The target is a DUF7716 domain-containing protein from Burkholderia: MRGPEDFKNRTFQLAEFIAVVRAKAERRAGYDPAWLYDVYGKDGDAELCPQQTIFIGDTVQVDDEDREIYPERVTELGYVFQYACEHFQDVVDLAYRQKPDASIEEVVRCLNHFDRYDDFLDLGPNGMKSQA

The starting antibody Fv, numbered sequentially along each chain, is: VH: QVQLTESGPGLVAPSQSLSITCTVSGFSISLIAIHWVRQPPGKGLEWLVVIKRKGSTYYNSALKSRLSISKDNSKSQVFLKMNSLQTDDTAMYYCARGMSMAYWGQGTTLTVSS VL: DIELTQSPATLSVTPGDSVSLSCRASQSVSVLLHWYQQKSHESPRLLIKYADFLMSGIPSRFSGSGSGTDFTLSINSVETEDFGMYFCQQNYNNPYTFGGGTKLEIK

A model of the two together, with the target as the first chain:
């Protein structure tokens, strides 16, 4: 396990970063703010796809007027907030816990489901069932 | 630093209506869900309602006819309203953040008494 | 609504004992079952999320297991600060629900 610089402040294909999260390579035991991140994308309204480029950056901050403050690099790239660290990790981990051999497409569907409904998609043994 | 703080009237007469406010800091309520949970004195926890980050709401089945939840993102506030208060609505009222409710406020006591 | 039944209602133990608390769901909740501790006059504290994920800052003597309908919170070698109420909670289906709680008290 190296430092946050191995994954923060850089871009990935979504499929690549899902593999990083599945391996838990981007987190450590215990609380450490340096290892916290948010996921940013070009278009927060579009459905995610496996080949899309995402940016992994510092967490969104909130100023005294309750306005969201994005990392400077995110703003420069024209990216917007897509996923909080907590939610991204939970969705990926729960997808593979339900179905250890889940395809990348199935995991991305779980991410899109959570993004739309704030609920976890039930993959089930032989198929996908929505509980939205 | 994530913080949630509940505030309310403290003491209310039966049959009246209540509004309790959850004021948050250190995060945006447009990005994560907020719940209300209550606890009558000496009793267990009762989940009341969630407002999810995109605005969908889900209510405790037994209390749905008397509850409503709303939020004001510009004030970082979430509001719980409850109608037709009875003495058994006396409880500590908490707000909590996240789908797994990892962050909780300190709670505010509501006493319903004549 | 999914009912969560916790047992036993009360556990009286001596510090150093190891204990298990049970939570049974009326239907499957997959692994979407969470454990909270509540000490006297305090807010609930999330100990374990998703059946077995120990939260940051929670002592390693706490562990969780189970899936579907049967879940267990284990405390290896209870310490004096562990006495209090323990609740399970599911967020698999709305409405979300808590169990009735288990009181862990000194013998």
């Amino acid at each position: 396990m190296r430092g946050p610089e191995d994954f923060k402040n850089r871009t990935f294909q979504l499929a690549e970063f899902i593999a990083v999260v599945r391996a838990k390579a981007e987190r450590r035991a215990g609380y450490d703010p340096a290892w916290l991140y948010d996921v940013y994308g070009k278009d927060g309204d579009a459905e995610l796809c496996p080949q899309q480029t995402i940016f992994i950056g510092d967490t969104v901050q909130v100023d005294d007027e309750d306005r969201e403050i994005y990392p400077e690099r995110v703003t420069e790239l024209g990216y917007v907030f897509q996923y909080a660290c907590e939610h991204f990790q939970d969705v990926v981990d729960l997808a593979y816990r339900q179905k250890p051999d889940a395809s990348i497409e199935e995991v991305v569907r779980c991410l899109n489901h959570f993004d739309r409904y704030d609920d976890f998609l039930d993959l089930g043994p032989n198929g996908m069932k929505s509980q939205a | 630093q994530v913080q949630l703080t509940e505030s309310g009237p403290g003491l209310v007469a039966p049959s009246q209506s209540l509004s309790i406010t959850c004021t948050v800091s250190g995060f945006s309520i447009s990005l994560i869900a907020i719940h209300w949970v209550r606890q009558p004195p000496g009793k267990g926890l009762e989940w009341l309602v969630v407002i999810k980050r995109k605005g969908s709401t889900y209510y405790n089945s037994a209390l749905k006819s008397r509850l409503s939840i709303s939020k004001d993102n510009s004030k970082s506030q979430v509001f719980l309203k409850m109608n037709s208060l009875q003495t058994d609505d006396t409880a500590m009222y908490y707000c909590a953040r996240g789908m797994s409710m990892a962050y909780w406020g300190q709670g505010t006591t509501l006493t319903v008494s004549s | 609504d999914i009912e969560l039944t916790q047992s036993p209602a009360t556990l009286s133990v001596t510090p150093g004992d190891s204990v298990s608390l049970s939570c049974r769901a009326s239907q499957s909740v997959s692994v979407l079952l969470h454990w909270y501790q509540q000490k006297s006059h305090e807010s609930p504290r999330l100990l374990i999320k998703y059946a077995d994920f120990l939260m940051s800052g929670i002592p390693s003597r706490f562990s969780g297991s189970g899936s579907g309908t049967d879940f267990t919170l284990s405390i290896n070698s209870v310490e004096t600060e562990d006495f209090g109420m323990y609740f399970c909670q599911q967020n698999y289906n709305n409405p979300y629900t808590f169990g009735g709680g288990t009181k862990l008290e000194i013998k």

Every structure and outcome described here comes from prediction rather than measurement.

The first round makes the swap heavy-chain S28→P, under which predicted affinity for the target holds steady. This CDR-H1 serine hydrogen-bonds to target E68. Proline gives up the bond but rests against target V60, V62 and E68, while heavy-chain S76 loses its hydrogen bond to target D66. Nonpolar contact may offset the polar losses. The starting design remains the current lead.

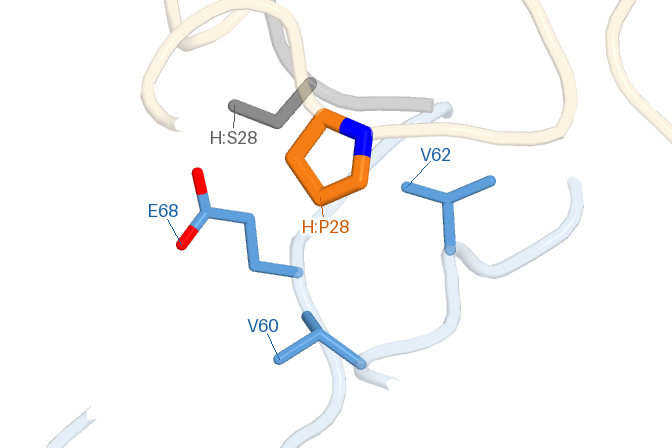
Heavy-chain S28→P is shown with the old side chain in gray, the new one in orange, and target V60, V62 and E68 in blue. Here and below, any dashes link polar atoms that lie close in one sampled model; the text counts only contacts that most of the models share.

As a result of heavy-chain L31→E with light-chain N93→Y and Y96→E, modelled affinity is neither gained nor lost. The heavy-chain glutamate keeps leucine's contact with target F81, though it brings negative charge near target D38 and E68. Neither new light-chain residue touches the target consistently. The lead is unchanged.

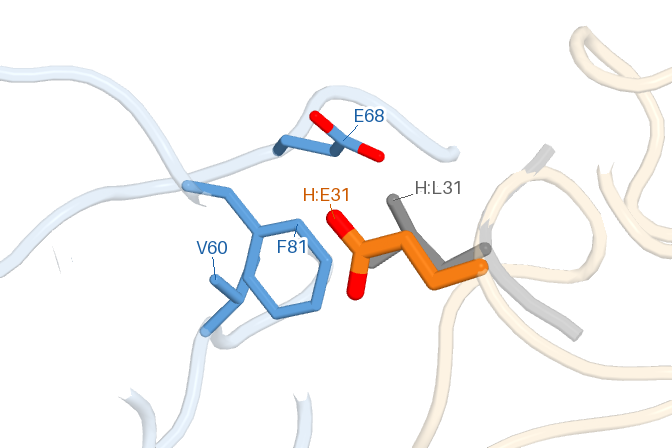
Heavy-chain L31→E is shown beside target V60, E68 and F81.

What heavy-chain K52→L with light-chain V31→I and K49→H produces is weaker predicted binding, and the swaps are dropped. Heavy-chain position 52 still lies against target D118, and light-chain I31 touches target L94 as well as R97. The clearest loss is at light-chain position 49, in the framework, where lysine forms a salt bridge with target D90 and the shorter, mostly neutral histidine only grazes it. That is a plausible cause, though the round does not isolate it.

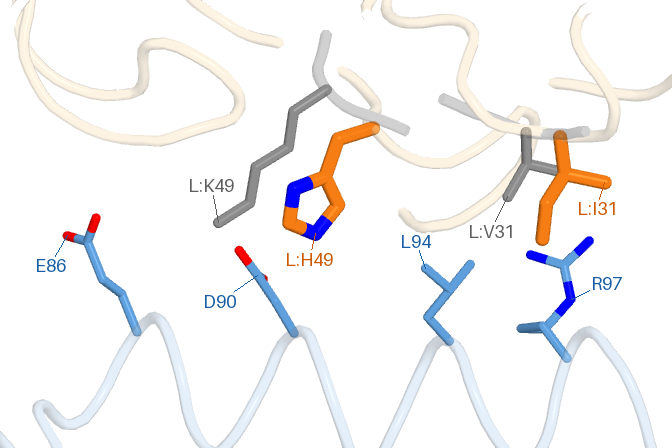
Light-chain V31→I and K49→H appear with target E86, D90, L94 and R97.

Under light-chain K49→R alone, computed affinity goes down, so lysine stays. Arginine keeps the salt bridge to target D90 and adds one to D93, but also sits close to the positive target R27. Repulsion, or a poorer fit for the bulkier group, may outweigh the gain. Positive charge alone does not seem sufficient here.

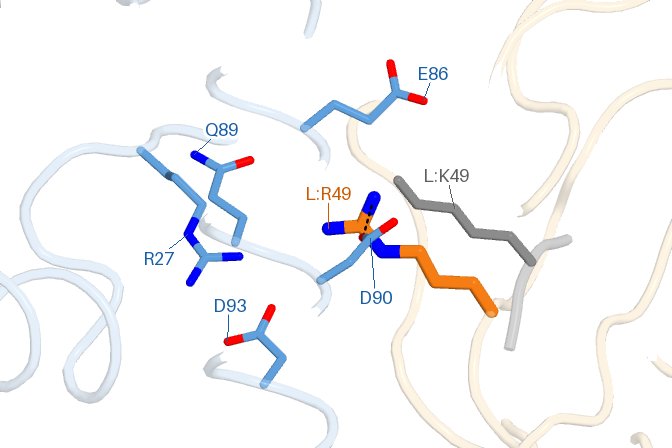
Light-chain K49→R is drawn among target R27, E86, Q89, D90 and D93.

As a result of heavy-chain S28→T, S30→N and R53→D, a great deal of predicted affinity is lost. Heavy-chain R53, in CDR-H2, forms salt bridges with target D115 and D118 and hydrogen-bonds to the target backbone at F114 and D115. Aspartate instead bonds to target H87 and faces the like charge of D118, and the antibody shifts on the target. Heavy-chain N30 keeps a hydrogen bond to target E68, whereas heavy-chain T28 does not. The charge reversal is the likeliest cause, though the other swaps may contribute. None is kept.

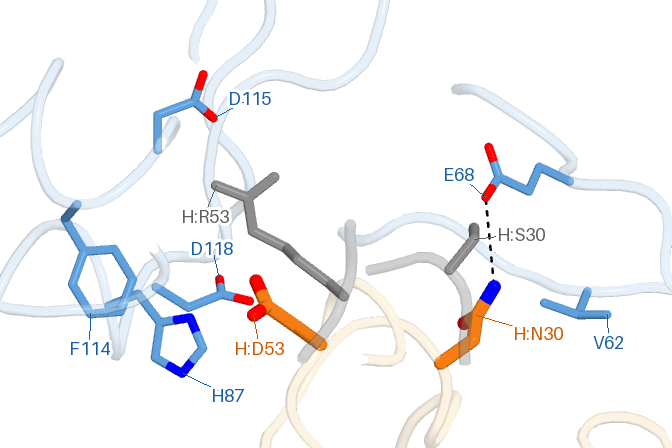
Heavy-chain R53→D and S30→N appear with target E68, H87, F114, D115 and D118.

What heavy-chain L31→G with light-chain Y50→N and D52→Y produces is far weaker modelled binding, and the lead stands. Beforehand, heavy-chain L31 touches target F81, light-chain Y50 hydrogen-bonds to target D90 and lies across L94 and F120, and light-chain D52 pairs with target R97. The variant cannot be placed reliably on the target, so its contacts are unknown and no single swap can be blamed.

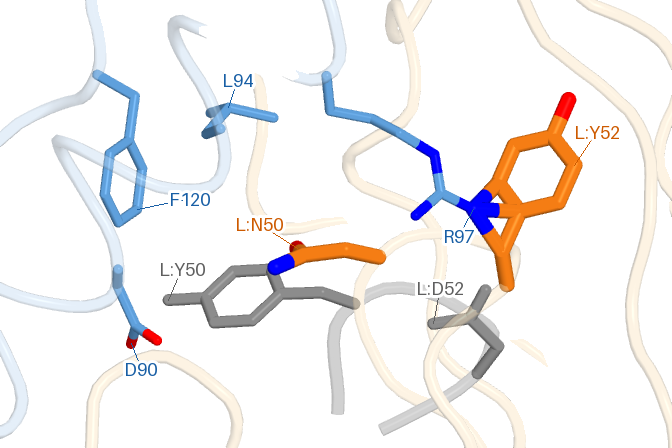
Light-chain Y50→N and D52→Y are shown with target D90, L94, R97 and F120.

Under heavy-chain L31→F, predicted affinity goes up. Where leucine meets only target F81, phenylalanine also reaches target V60 and E68. The broad ring probably covers this partly nonpolar patch more fully. This design becomes the current lead.

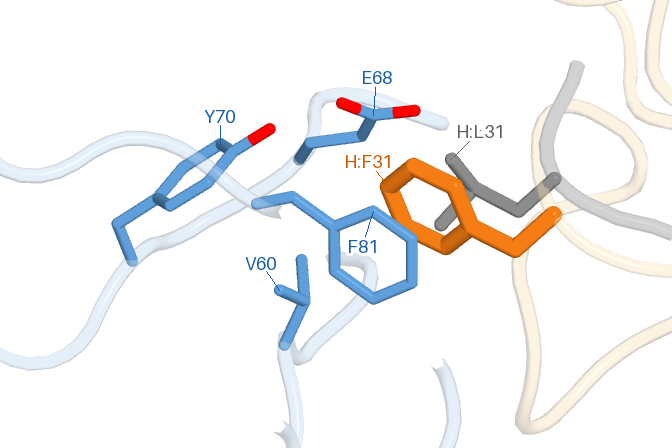
Heavy-chain L31→F is shown beside target V60, E68, Y70 and F81.

As a result of heavy-chain G98→K, computed affinity falls sharply, and glycine is retained. This CDR-H3 glycine just brushes target E86, and lysine finds no lasting partner despite the acidic surroundings. Elsewhere, hydrogen bonds disappear between heavy-chain R53 and target F114, heavy-chain S76 and target D66, and light-chain S56 and target Y31. Such scattered losses suggest that a long side chain here disturbs the loop or the seating of the antibody.

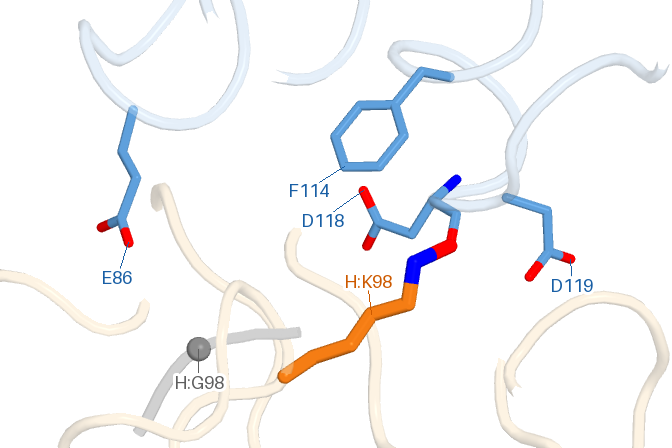
Heavy-chain G98→K is drawn with target E86, F114, D118 and D119.

What heavy-chain R53→K produces is essentially unaltered predicted binding. Lysine keeps the hydrogen bonds to the backbone of target F114 and D115 and the salt bridge to D118, losing the bridge to D115. Heavy-chain M99 gains contact with target D118. Most of the network survives, and the lead keeps arginine.

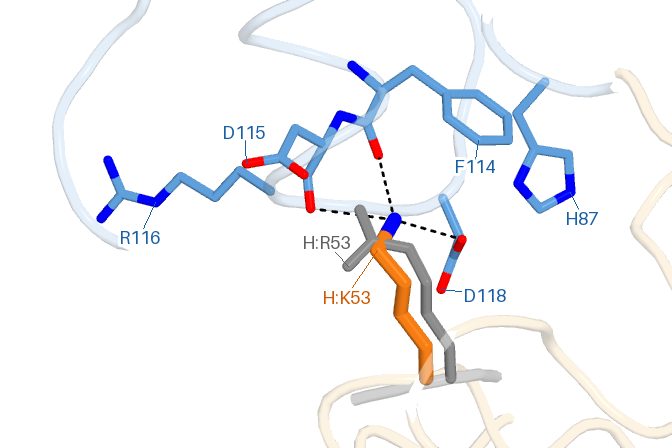
Heavy-chain R53→K appears with target H87, F114, D115, R116 and D118.

Under heavy-chain R53→L, modelled affinity holds steady, and the lead is unchanged. Leucine forfeits arginine's salt bridges and side-chain hydrogen bonds, but leans on target H87 and D118 and keeps its own backbone bond to the latter. Heavy-chain K54 gains a backbone bond to target D118, among other small rearrangements. Positive charge thus appears dispensable at position 53, so any harm from the earlier aspartate more likely comes from adding negative charge.

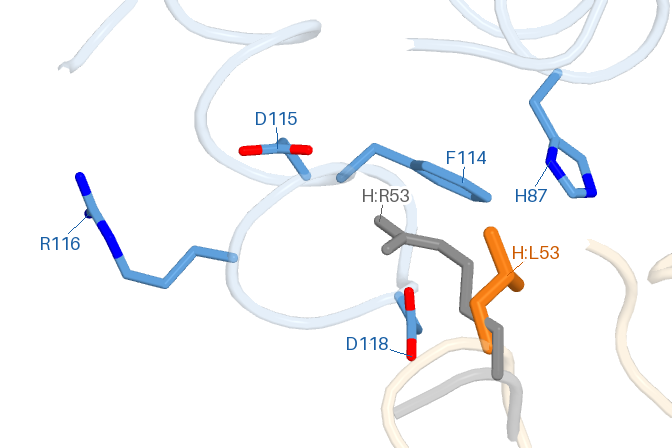
Heavy-chain R53→L appears with target H87, F114, D115, R116 and D118.

As a result of heavy-chain S100→L, predicted affinity is gained. Serine has no stable contact, whereas leucine extends from CDR-H3 to D90 on a target helix. Heavy-chain V2 gains a hydrogen bond to target Y31, and heavy-chain K54 gains bonds to target R116 and D118. Light-chain L32 and Y50 let go of target F120, and the tyrosine loses its bond to the side chain of target D90. Filling unused space probably helps, although these rearrangements may matter too. The swap joins heavy-chain F31 in the current lead.

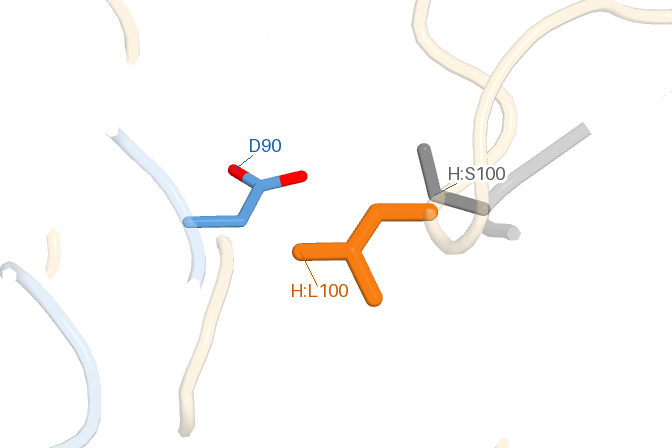
Heavy-chain S100→L is shown beside target D90.

What light-chain Y50→H produces is much the same computed binding, so tyrosine stays. Histidine likewise lies along target D90, D93 and L94 and keeps the backbone hydrogen bond to R97. The bond to the backbone of target D90 goes, as does the contact of heavy-chain Y103 with target E86. A ring against this helix may matter more than the hydroxyl.

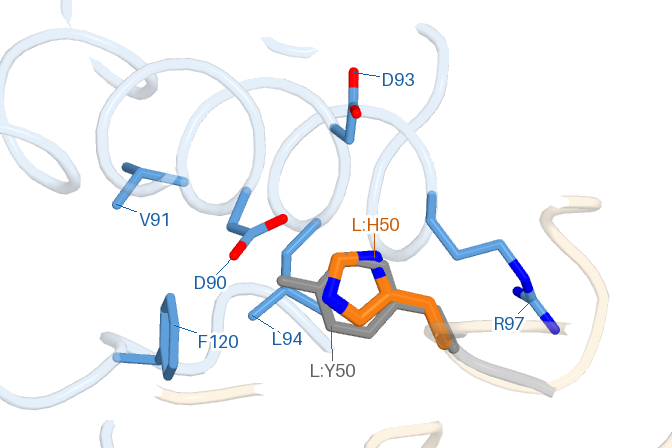
Light-chain Y50→H is drawn with target D90, D93, L94 and R97.

Under heavy-chain F31→H, I32→F and A102→Y together, predicted affinity goes up. Histidine keeps only the contact with target F81, while the new phenylalanine adds target A84 to isoleucine's contacts with E86 and H87. Tyrosine, replacing an alanine that scarcely reaches target E86, presses against both E86 and D90 and hydrogen-bonds to the latter. Light-chain S56 gains a bond to the backbone of target R28, and heavy-chain V2 and Y103 lose contacts. Fuller coverage of the helix plausibly outweighs the losses, but the credit cannot be divided. All three swaps enter the current lead.

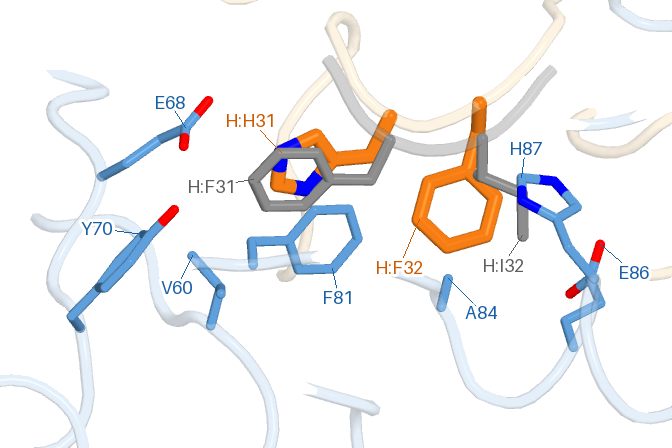
Heavy-chain F31→H and I32→F appear with target V60, E68, F81, A84, E86 and H87.

As a result of heavy-chain H31→R, modelled affinity is neither gained nor lost. Arginine still touches target F81 and adds a salt bridge to E68. However, heavy-chain L100 parts from target D90 and light-chain S30 loses its hydrogen bond to target Q98, which may cancel the benefit. Histidine stays.

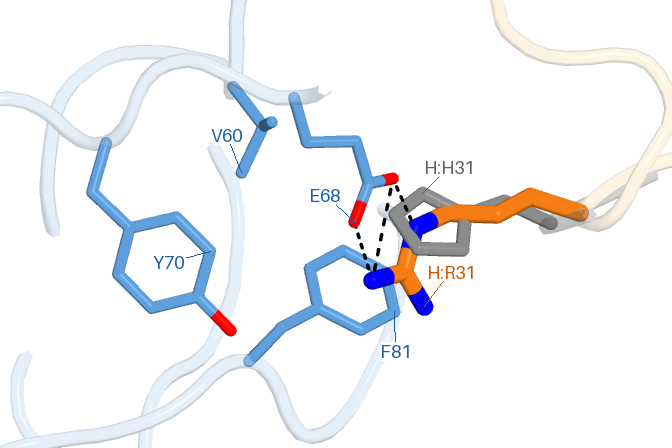
Heavy-chain H31→R is shown beside target V60, E68, Y70 and F81.

What light-chain V31→L produces is no clear change in predicted binding, and valine is retained. Leucine reaches target Q98 as well as R97, but light-chain S30, Y50 and S56 lose their hydrogen bonds to target Q98, R97 and R28, respectively. The extra reach seems only to trade one kind of contact for another.

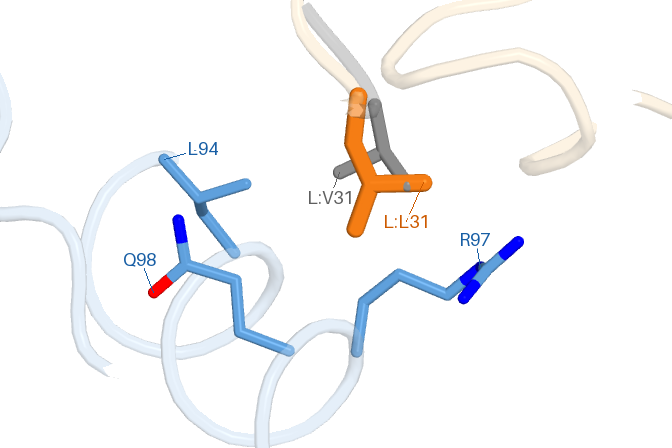
Light-chain V31→L is drawn with target L94, R97 and Q98.

The best design overall carries heavy-chain L31→H, I32→F, S100→L and A102→Y. Its interface is confidently modelled, and it is predicted to bind far better than the starting antibody.

Its sequence is: VH: QVQLTESGPGLVAPSQSLSITCTVSGFSISHFAIHWVRQPPGKGLEWLVVIKRKGSTYYNSALKSRLSISKDNSKSQVFLKMNSLQTDDTAMYYCARGMLMYYWGQGTTLTVSS VL: DIELTQSPATLSVTPGDSVSLSCRASQSVSVLLHWYQQKSHESPRLLIKYADFLMSGIPSRFSGSGSGTDFTLSINSVETEDFGMYFCQQNYNNPYTFGGGTKLEIK

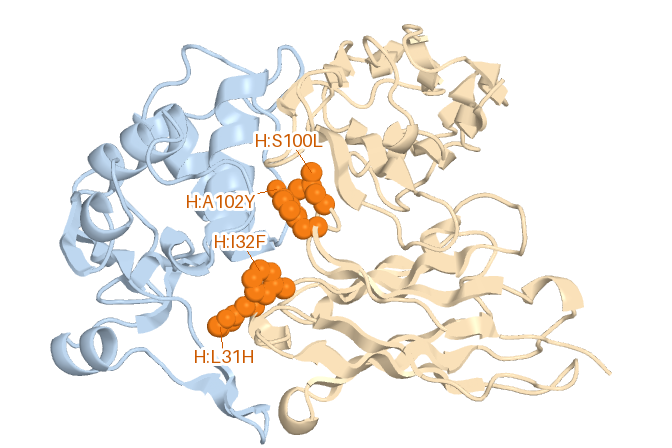
The whole final complex shows the target in pale blue and the antibody in pale orange, with side chains that differ from the start as orange spheres.

The predictions favor a binder that covers the target's helical surface from E86 to R97 with large side chains. Leucine at heavy-chain 100 helps on its own, and aromatic rings at heavy-chain 32 and 102 belong to a favorable combination. Along the same surface, the models favor lysine at light-chain 49 for target D90 and D93, and accept tyrosine or histidine at light-chain 50. Light-chain D52 pairs with target R97, though it is never tested alone.

On either side of this core there is more latitude. Heavy-chain 31 appears to need enough side chain to reach target F81: phenylalanine outperforms leucine, and arginine matches histidine. Heavy-chain 52 to 54 hold the target stretch from F114 to D118, partly through backbone hydrogen bonds, and position 53 accepts arginine, lysine or leucine.

The predictions disfavor lysine in place of heavy-chain G98 and arginine at light-chain 49. With less certainty, because these swaps come in groups, they also argue against an acid at heavy-chain 53, histidine at light-chain 49, and stripping the side chain from heavy-chain 31 while replacing light-chain Y50 and D52. Acidic as this site is, the predicted gains accompany broader side-chain contact, while an added salt bridge brings no improvement by itself.